The target is an HPt domain-containing protein from Ramlibacter.

Target sequence: MSDAADFQKALQQFRDDYARQVPERLAEARAFLRQCLAAPQDEEPLRGLHGIVHKIAGSAGTFGLKDLSVAARTLEERLDAMLLQPARTRDDFAPLQDELAGLDRLL

Starting minibinder: MSKEEQKEILKLIKQIMKLDDQIDDYEKRIMREYKDGGDEEELERLKKELRELSKKLDKYFRELKRLLNQ

Predicted starting complex, target first:
Amino acid sequence: MSDAADFQKALQQFRDDYARQVPERLAEARAFLRQCLAAPQDEEPLRGLHGIVHKIAGSAGTFGLKDLSVAARTLEERLDAMLLQPARTRDDFAPLQDELAGLDRLL
Amino acid sequence: MSKEEQKEILKLIKQIMKLDDQIDDYEKRIMREYKDGGDEEELERLKKELRELSKKLDKYFRELKRLLNQ
């Protein structure tokens, strides 16, 4: 058994394990978005949502999920802009429901 | 790919997994502190630590991507 085959197997296991966590992370993101809609001025659920999206954007491309990585980066840029706003309303968050559902379709 | 590069990649993967666990722990601690009516100073301290861990994770993923694309 070659060392190269062992390495590729270990790398593939890491990729598979990481990809299996993404649906759970997206469910957590949806929960944070619901909190944002319920209390739009509360920055903490927005930071939670941003954190999940940031991690997906930074990791998904490494694992061959390029479309997911691109879509997550786009959503992250919107969340970055929202964190810089002095105030936020429910209308700011409402469009994100469809954007986040779009990430699920890219799994 | 050299055997040395393979070892470097596997070591980096282990570091990424450890950072991911640490980040998850801090996220949970922040949310718990926030829901308990949270001390603002403690909340800010936890957020600062989380930001540093997140920067390190970003760096490790960039390095992993670089090594895998050689």

Every structure and every effect on binding described here is predicted by computation rather than measured.

The first variant combines Gln6Phe, Asp20Met and Tyr34Lys, and is expected to reduce affinity sharply. In the starting design, Gln6 rests against target Phe7, Asp20 forms a salt bridge with target Lys55, and Tyr34 hydrogen-bonds to target Asp42 while touching Glu44. Methionine cannot keep that salt bridge, but the variant has no reliably modelled placement, and no single substitution can be blamed. The starting design remains the reference, the best design so far.

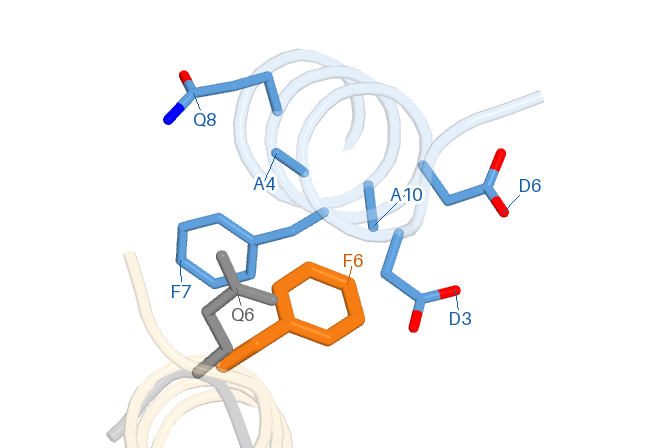
Gln6Phe near target Phe7, overlaid on the earlier pose, with the old side chain gray, the new one orange and target residues blue. Dashes in these pictures mark polar contacts in a single prediction; only those that persist from model to model count as bonds in the text.

Tyr34Lys alone is expected to leave affinity about unchanged. The lysine gives up the hydrogen bond to target Asp42 and forms a salt bridge with Glu44, apparently an even exchange on this acidic patch. It is not adopted, and its neutrality suggests that the earlier loss involved position 6 or 20.

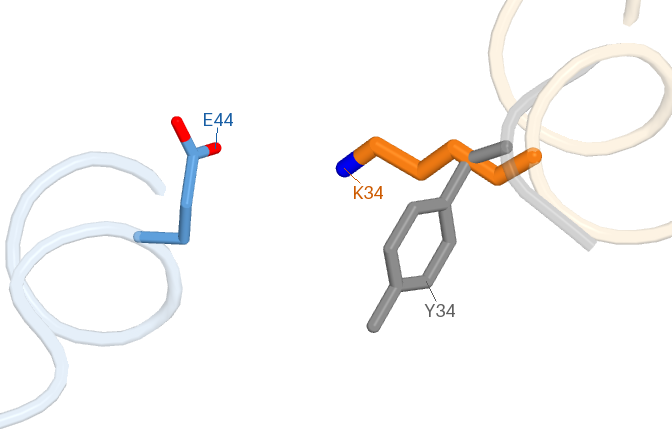
Tyr34Lys beside target Glu44, with the old binder overlaid on the new pose.

Met17Ala, Tyr34Gln and Leu64Ala together lower the predicted affinity. Ala17 no longer reaches target Phe14, Ala64 only grazes target Thr62, and Gln34 hydrogen-bonds to target Glu44 instead of Asp42. Binder Glu27 also replaces Asp20 as the partner of target Lys55. Lost nonpolar surface is a plausible cause, though the three effects cannot be separated.

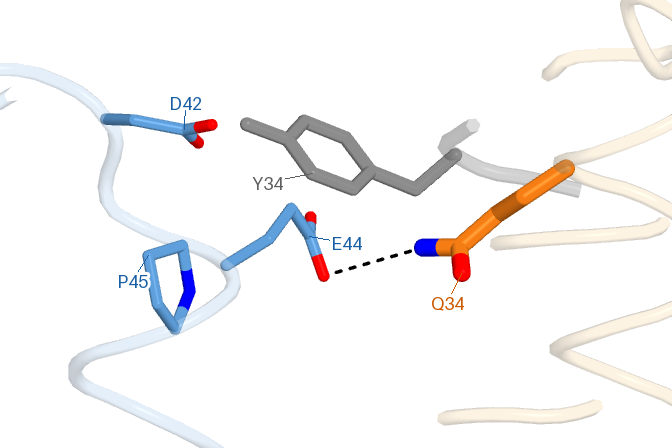
Tyr34Gln with target Asp42, Glu44 and Pro45.

Ile9Leu, in the binder's first helix, is expected to reduce affinity. Both isomers lie against target Phe7, so the contacts offer no explanation. The position may be sensitive to where the side chain branches.

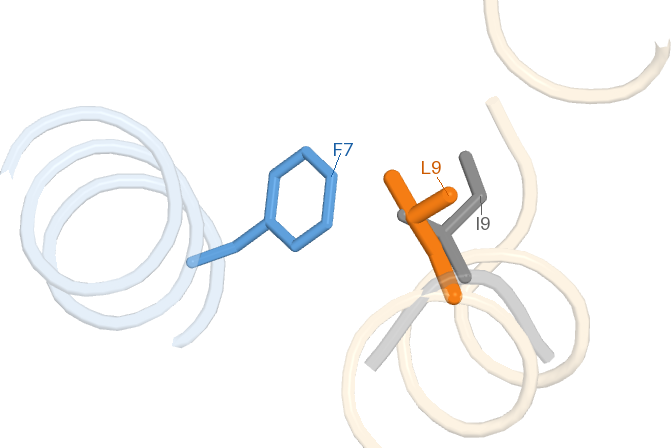
Ile9Leu next to target Phe7.

With Ile9Met, predicted affinity also falls. Methionine still meets target Phe7, and binder Phe61 gains contact with target Thr62. Since both replacements lack isoleucine's β-branch, its compact, constrained shape may suit the aromatic ring better. Ile9 stays.

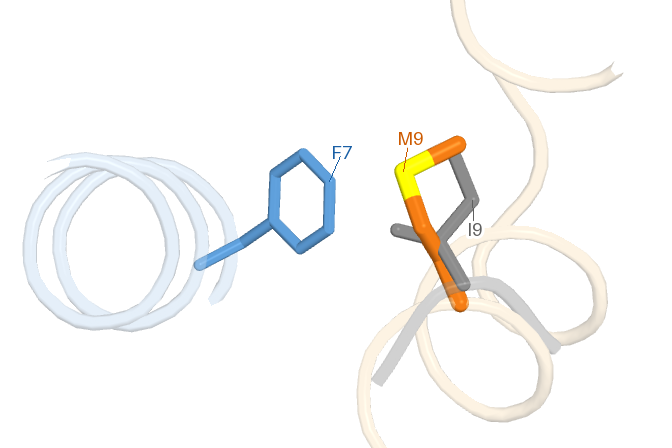
Ile9Met next to target Phe7.

Asp58Val, in the second helix, is expected to weaken binding. Aspartate both touches target His54 and hydrogen-bonds to it, whereas valine makes only nonpolar contact with His54 and Gly58. Binder Phe61 and Lys65 gain contacts with target Thr62, but these apparently do not repay the lost hydrogen bond.

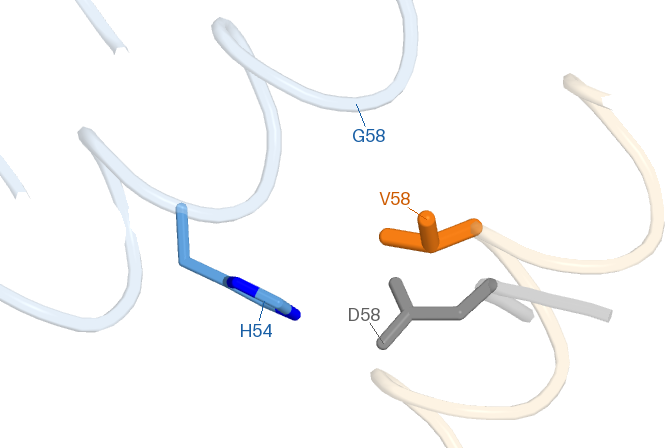
Asp58Val with target His54 and Gly58.

A reduction in affinity is also predicted for Asp58Gly. Glycine has no lasting contact with the target, and the distant hydrogen bond from binder Tyr34 to target Asp42 disappears. Glycine can destabilize a helix, but the simplest inference covering both replacements is that target His54 favors a hydrogen-bonding partner.

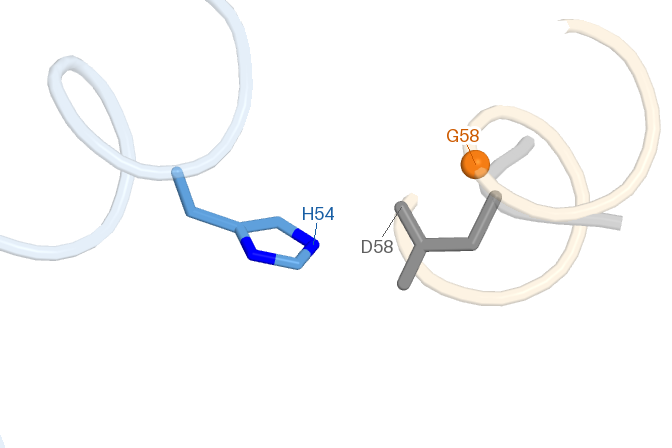
Asp58Gly facing target His54.

Combining Glu27Ala, Asp58Asn and Leu68Ile is expected to reduce affinity greatly. In the reference, Glu27 brushes target Lys55, Asp58 bonds to target His54, and Leu68 lies against target Leu11. The variant removes two negative charges and reshapes a nonpolar side chain, but its placement is too uncertain to interpret. It therefore cannot show whether asparagine alone could serve at position 58.

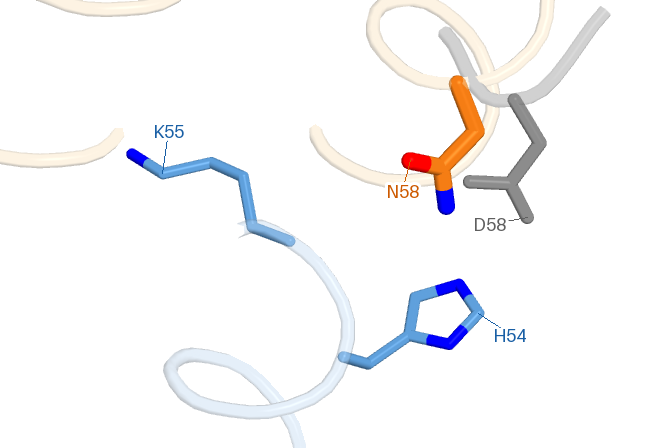
Asp58Asn near target His54 and Lys55.

For Ile13Glu, the prediction is weaker binding. Glutamate still touches target Phe14, but brings a carboxylate to a nonpolar surface where it is probably costly to desolvate. Binder Asp21 gains a salt bridge with target Arg25, while Leu68 loses target Leu11 and Asp58 fits less closely against target His54. The starting design is still the reference.

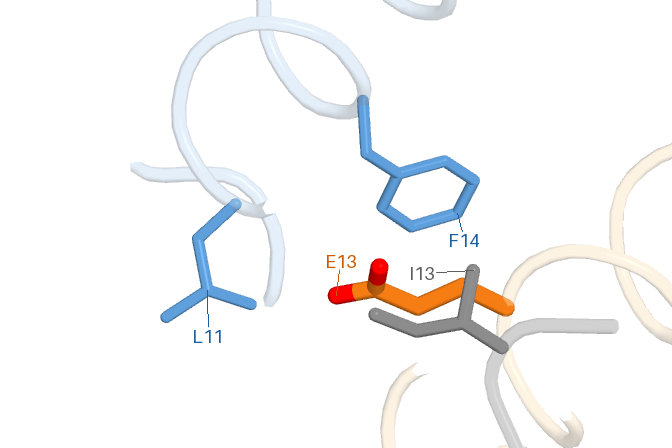
Ile13Glu with target Leu11 and Phe14.

Lys47Arg, in the second helix, is expected to enhance affinity greatly. Arginine keeps the salt bridge with target Glu44 and adds contact with the target's own Arg47. Although these charges are alike, flat guanidinium groups can associate when an acid is nearby. Binder Ile30 and Met31 now also touch Glu44, and Asp20 settles against target Lys55, so the gain may reflect closer seating of the first helix. This variant becomes the reference.

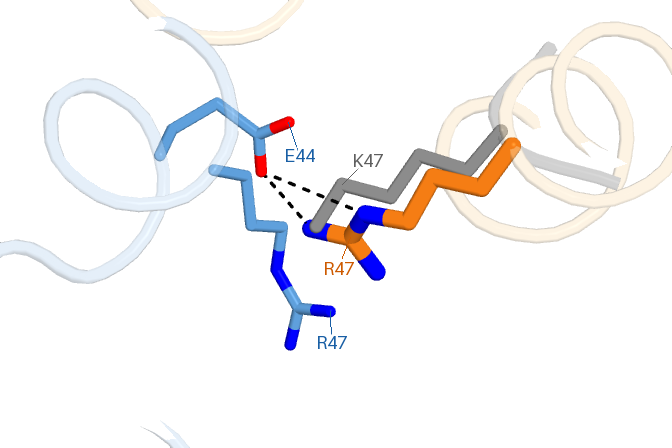
Binder Lys47Arg with target Glu44 and Arg47.

Ile13Trp, Tyr34Lys and the reversion Arg47Lys together bring a large drop in predicted affinity. The reference contacts at stake are with target Phe14, Asp42, Glu44 and Arg47, and the modelling cannot establish what replaces them. Undoing the favorable arginine probably contributes. Tryptophan may also crowd the surface around Phe14, but its effect is not isolated.

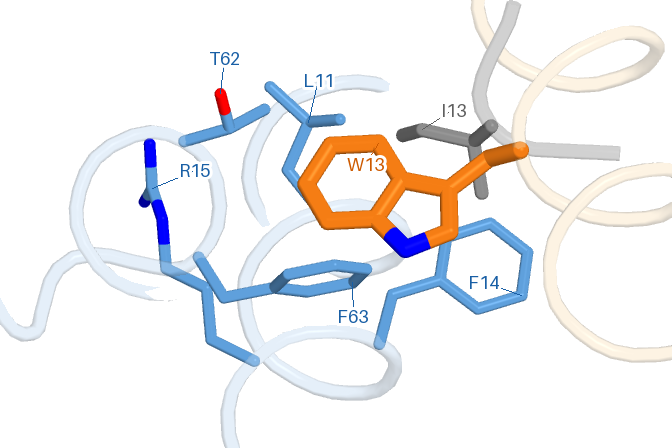
Ile13Trp among target Leu11, Phe14, Thr62 and Phe63.

The variant carrying Gln6Val, Glu27Ala and Met31Phe is expected to reduce affinity substantially. Val6 still touches target Phe7, and Ala27 loses only a marginal contact with target Gly51. Phe31 retains methionine's partners, target Phe32 and Glu44, and adds Gln35. So little is lost that the contacts do not account for the result.

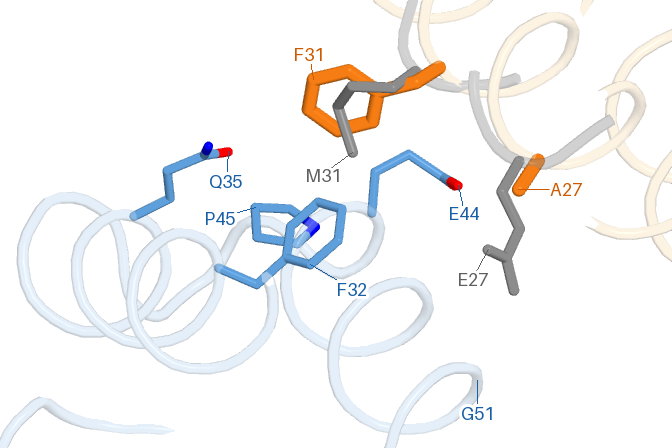
Met31Phe and Glu27Ala with target Phe32, Gln35, Glu44 and Gly51.

Met31Leu on its own causes a steep fall in predicted affinity. Methionine spans target Phe32 and Glu44, whereas leucine holds neither. Elsewhere, binder Asp20 loosens against target Lys55 and Phe61 leaves target Thr62. In this reference, the longer, more flexible side chain seems necessary to reach the target.

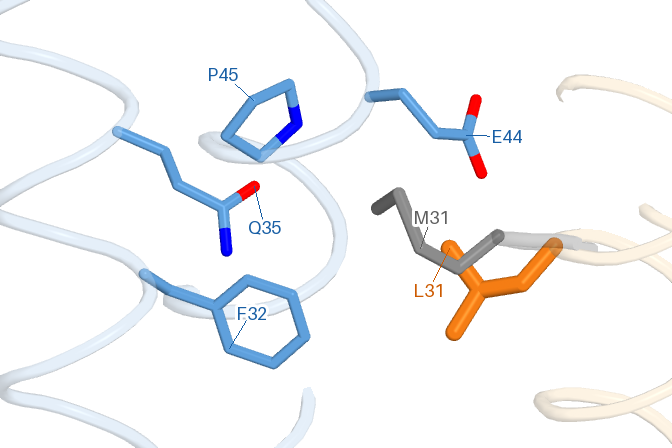
Met31Leu near target Phe32, Gln35, Glu44 and Pro45.

Little change in affinity is expected from Leu10Val, Asp25Ala and Lys35Asn together. Val10 preserves the contact with target Phe7, position 25 stays clear of the target, and Asn35 gives up only a faint contact with target Gln35. Binder Asp24 loses a salt bridge with target Lys55 and approaches the like-charged Glu28, without evident net cost. None of the three is carried forward.

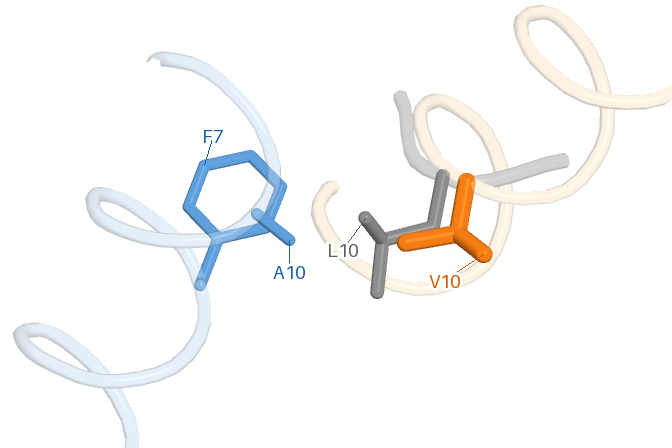
Leu10Val beside target Phe7 and Ala10.

Tyr34His is expected to enhance affinity. Like tyrosine, histidine hydrogen-bonds to target Asp42 and lies against both Asp42 and Glu44, so the gain is not apparent from the contacts. A smaller ring that donates a hydrogen bond and can take on positive charge may suit this acidic patch, although the lysine result suggests that charge alone is insufficient. The reference now carries His34 and Arg47.

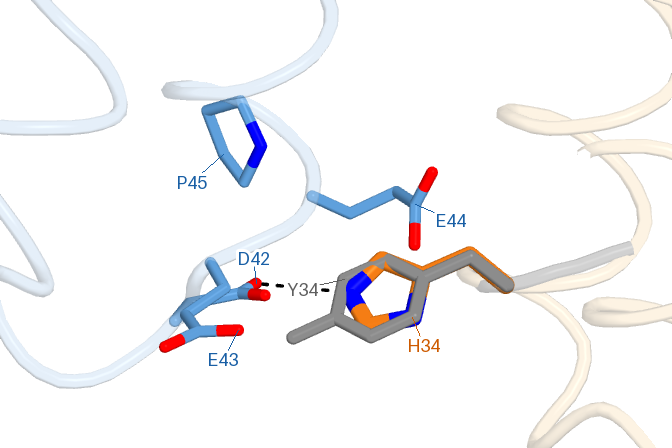
Tyr34His with target Asp42, Glu43, Glu44 and Pro45.

Adding Lys28Phe, Leu57Phe and Phe61Asn raises the predicted affinity. Phe28 has no persistent target contact, and Phe57 lies along target Lys55 as leucine did. Asn61 trades the ring's contacts with target Ser59, Thr62 and Phe63 for a hydrogen bond to Ser59. Meanwhile, binder Ile13 reaches target Phe63 and Leu10 reaches target Ala10 and Phe14, while the contacts between the two Arg47 residues and between binder Leu68 and target Leu11 lapse. A smaller residue at 61 may let the first helix move closer, but the credit belongs to the set, and all three enter the reference.

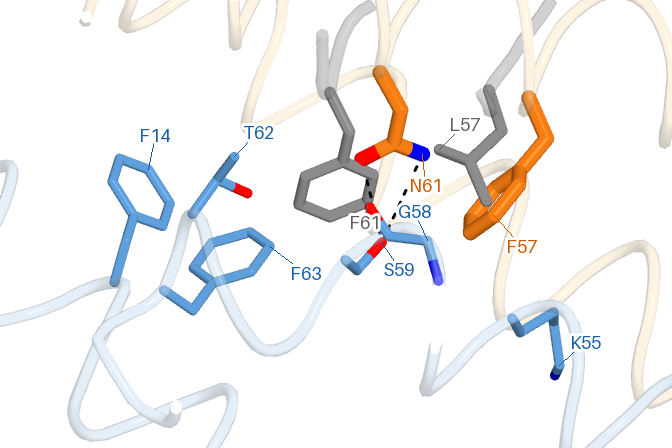
Phe61Asn and Leu57Phe with target Lys55, Ser59, Thr62 and Phe63.

Met31Leu in this new background is expected to leave affinity essentially as it is. Leucine loses target Glu44 but keeps Phe32 and Pro45. Binder Glu27 and Phe28 now also touch Phe32, and Lys35 rests against target Gln35. These neighbors may supply support that was missing when the same substitution was so costly, illustrating how a position's tolerance can depend on its surroundings. Met31 is retained.

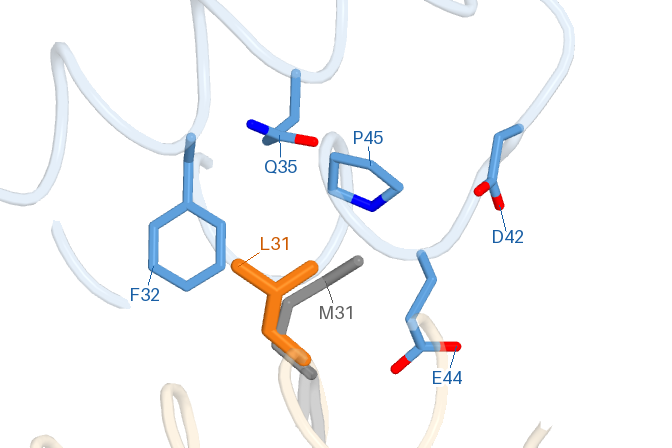
Met31Leu with target Phe32, Gln35, Glu44 and Pro45.

The best design overall carries Lys28Phe, Tyr34His, Lys47Arg, Leu57Phe and Phe61Asn. It is expected to enhance affinity greatly over the starting design, and its interface is modelled with confidence.

Final minibinder: MSKEEQKEILKLIKQIMKLDDQIDDYEFRIMREHKDGGDEEELERLRKELRELSKKFDKYNRELKRLLNQ

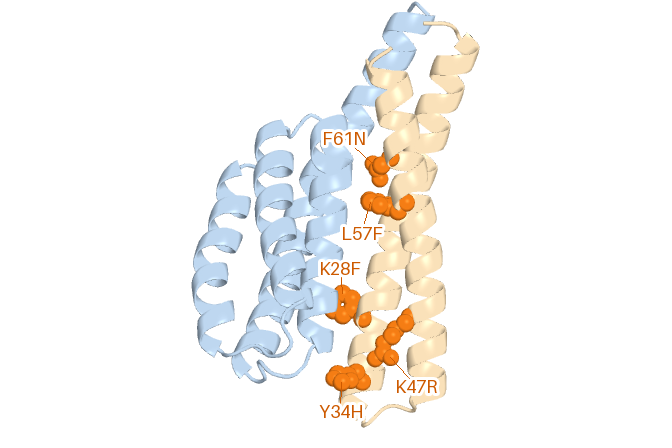
The final complex, with the target pale blue, the binder pale orange and side chains that differ from the start as orange spheres.

The predictions favor a binder that covers target Phe7, Phe14 and Phe63 with nonpolar side chains at positions 9, 10, 13 and 17. Isoleucine is preferred to leucine or methionine at 9, and to glutamate at 13. Around target Phe32, Asp42 and Glu44, they favor arginine at binder position 47, histidine at 34 and methionine at 31, where leucine is tolerated only in some surroundings.

Between these regions, binder Asp20, Asp21 and Asp24 complement the positive charge of target Arg25 and Lys55, though their individual contributions are untested. Target His54 is best served by Asp58 among the residues tried. Asn61, bonded to target Ser59, is favored as part of a set with Phe28 and Phe57. The changes to avoid are placing an acid against target Phe14, removing the hydrogen bond to target His54, and shortening the side chain at binder position 31 without neighbors to support it.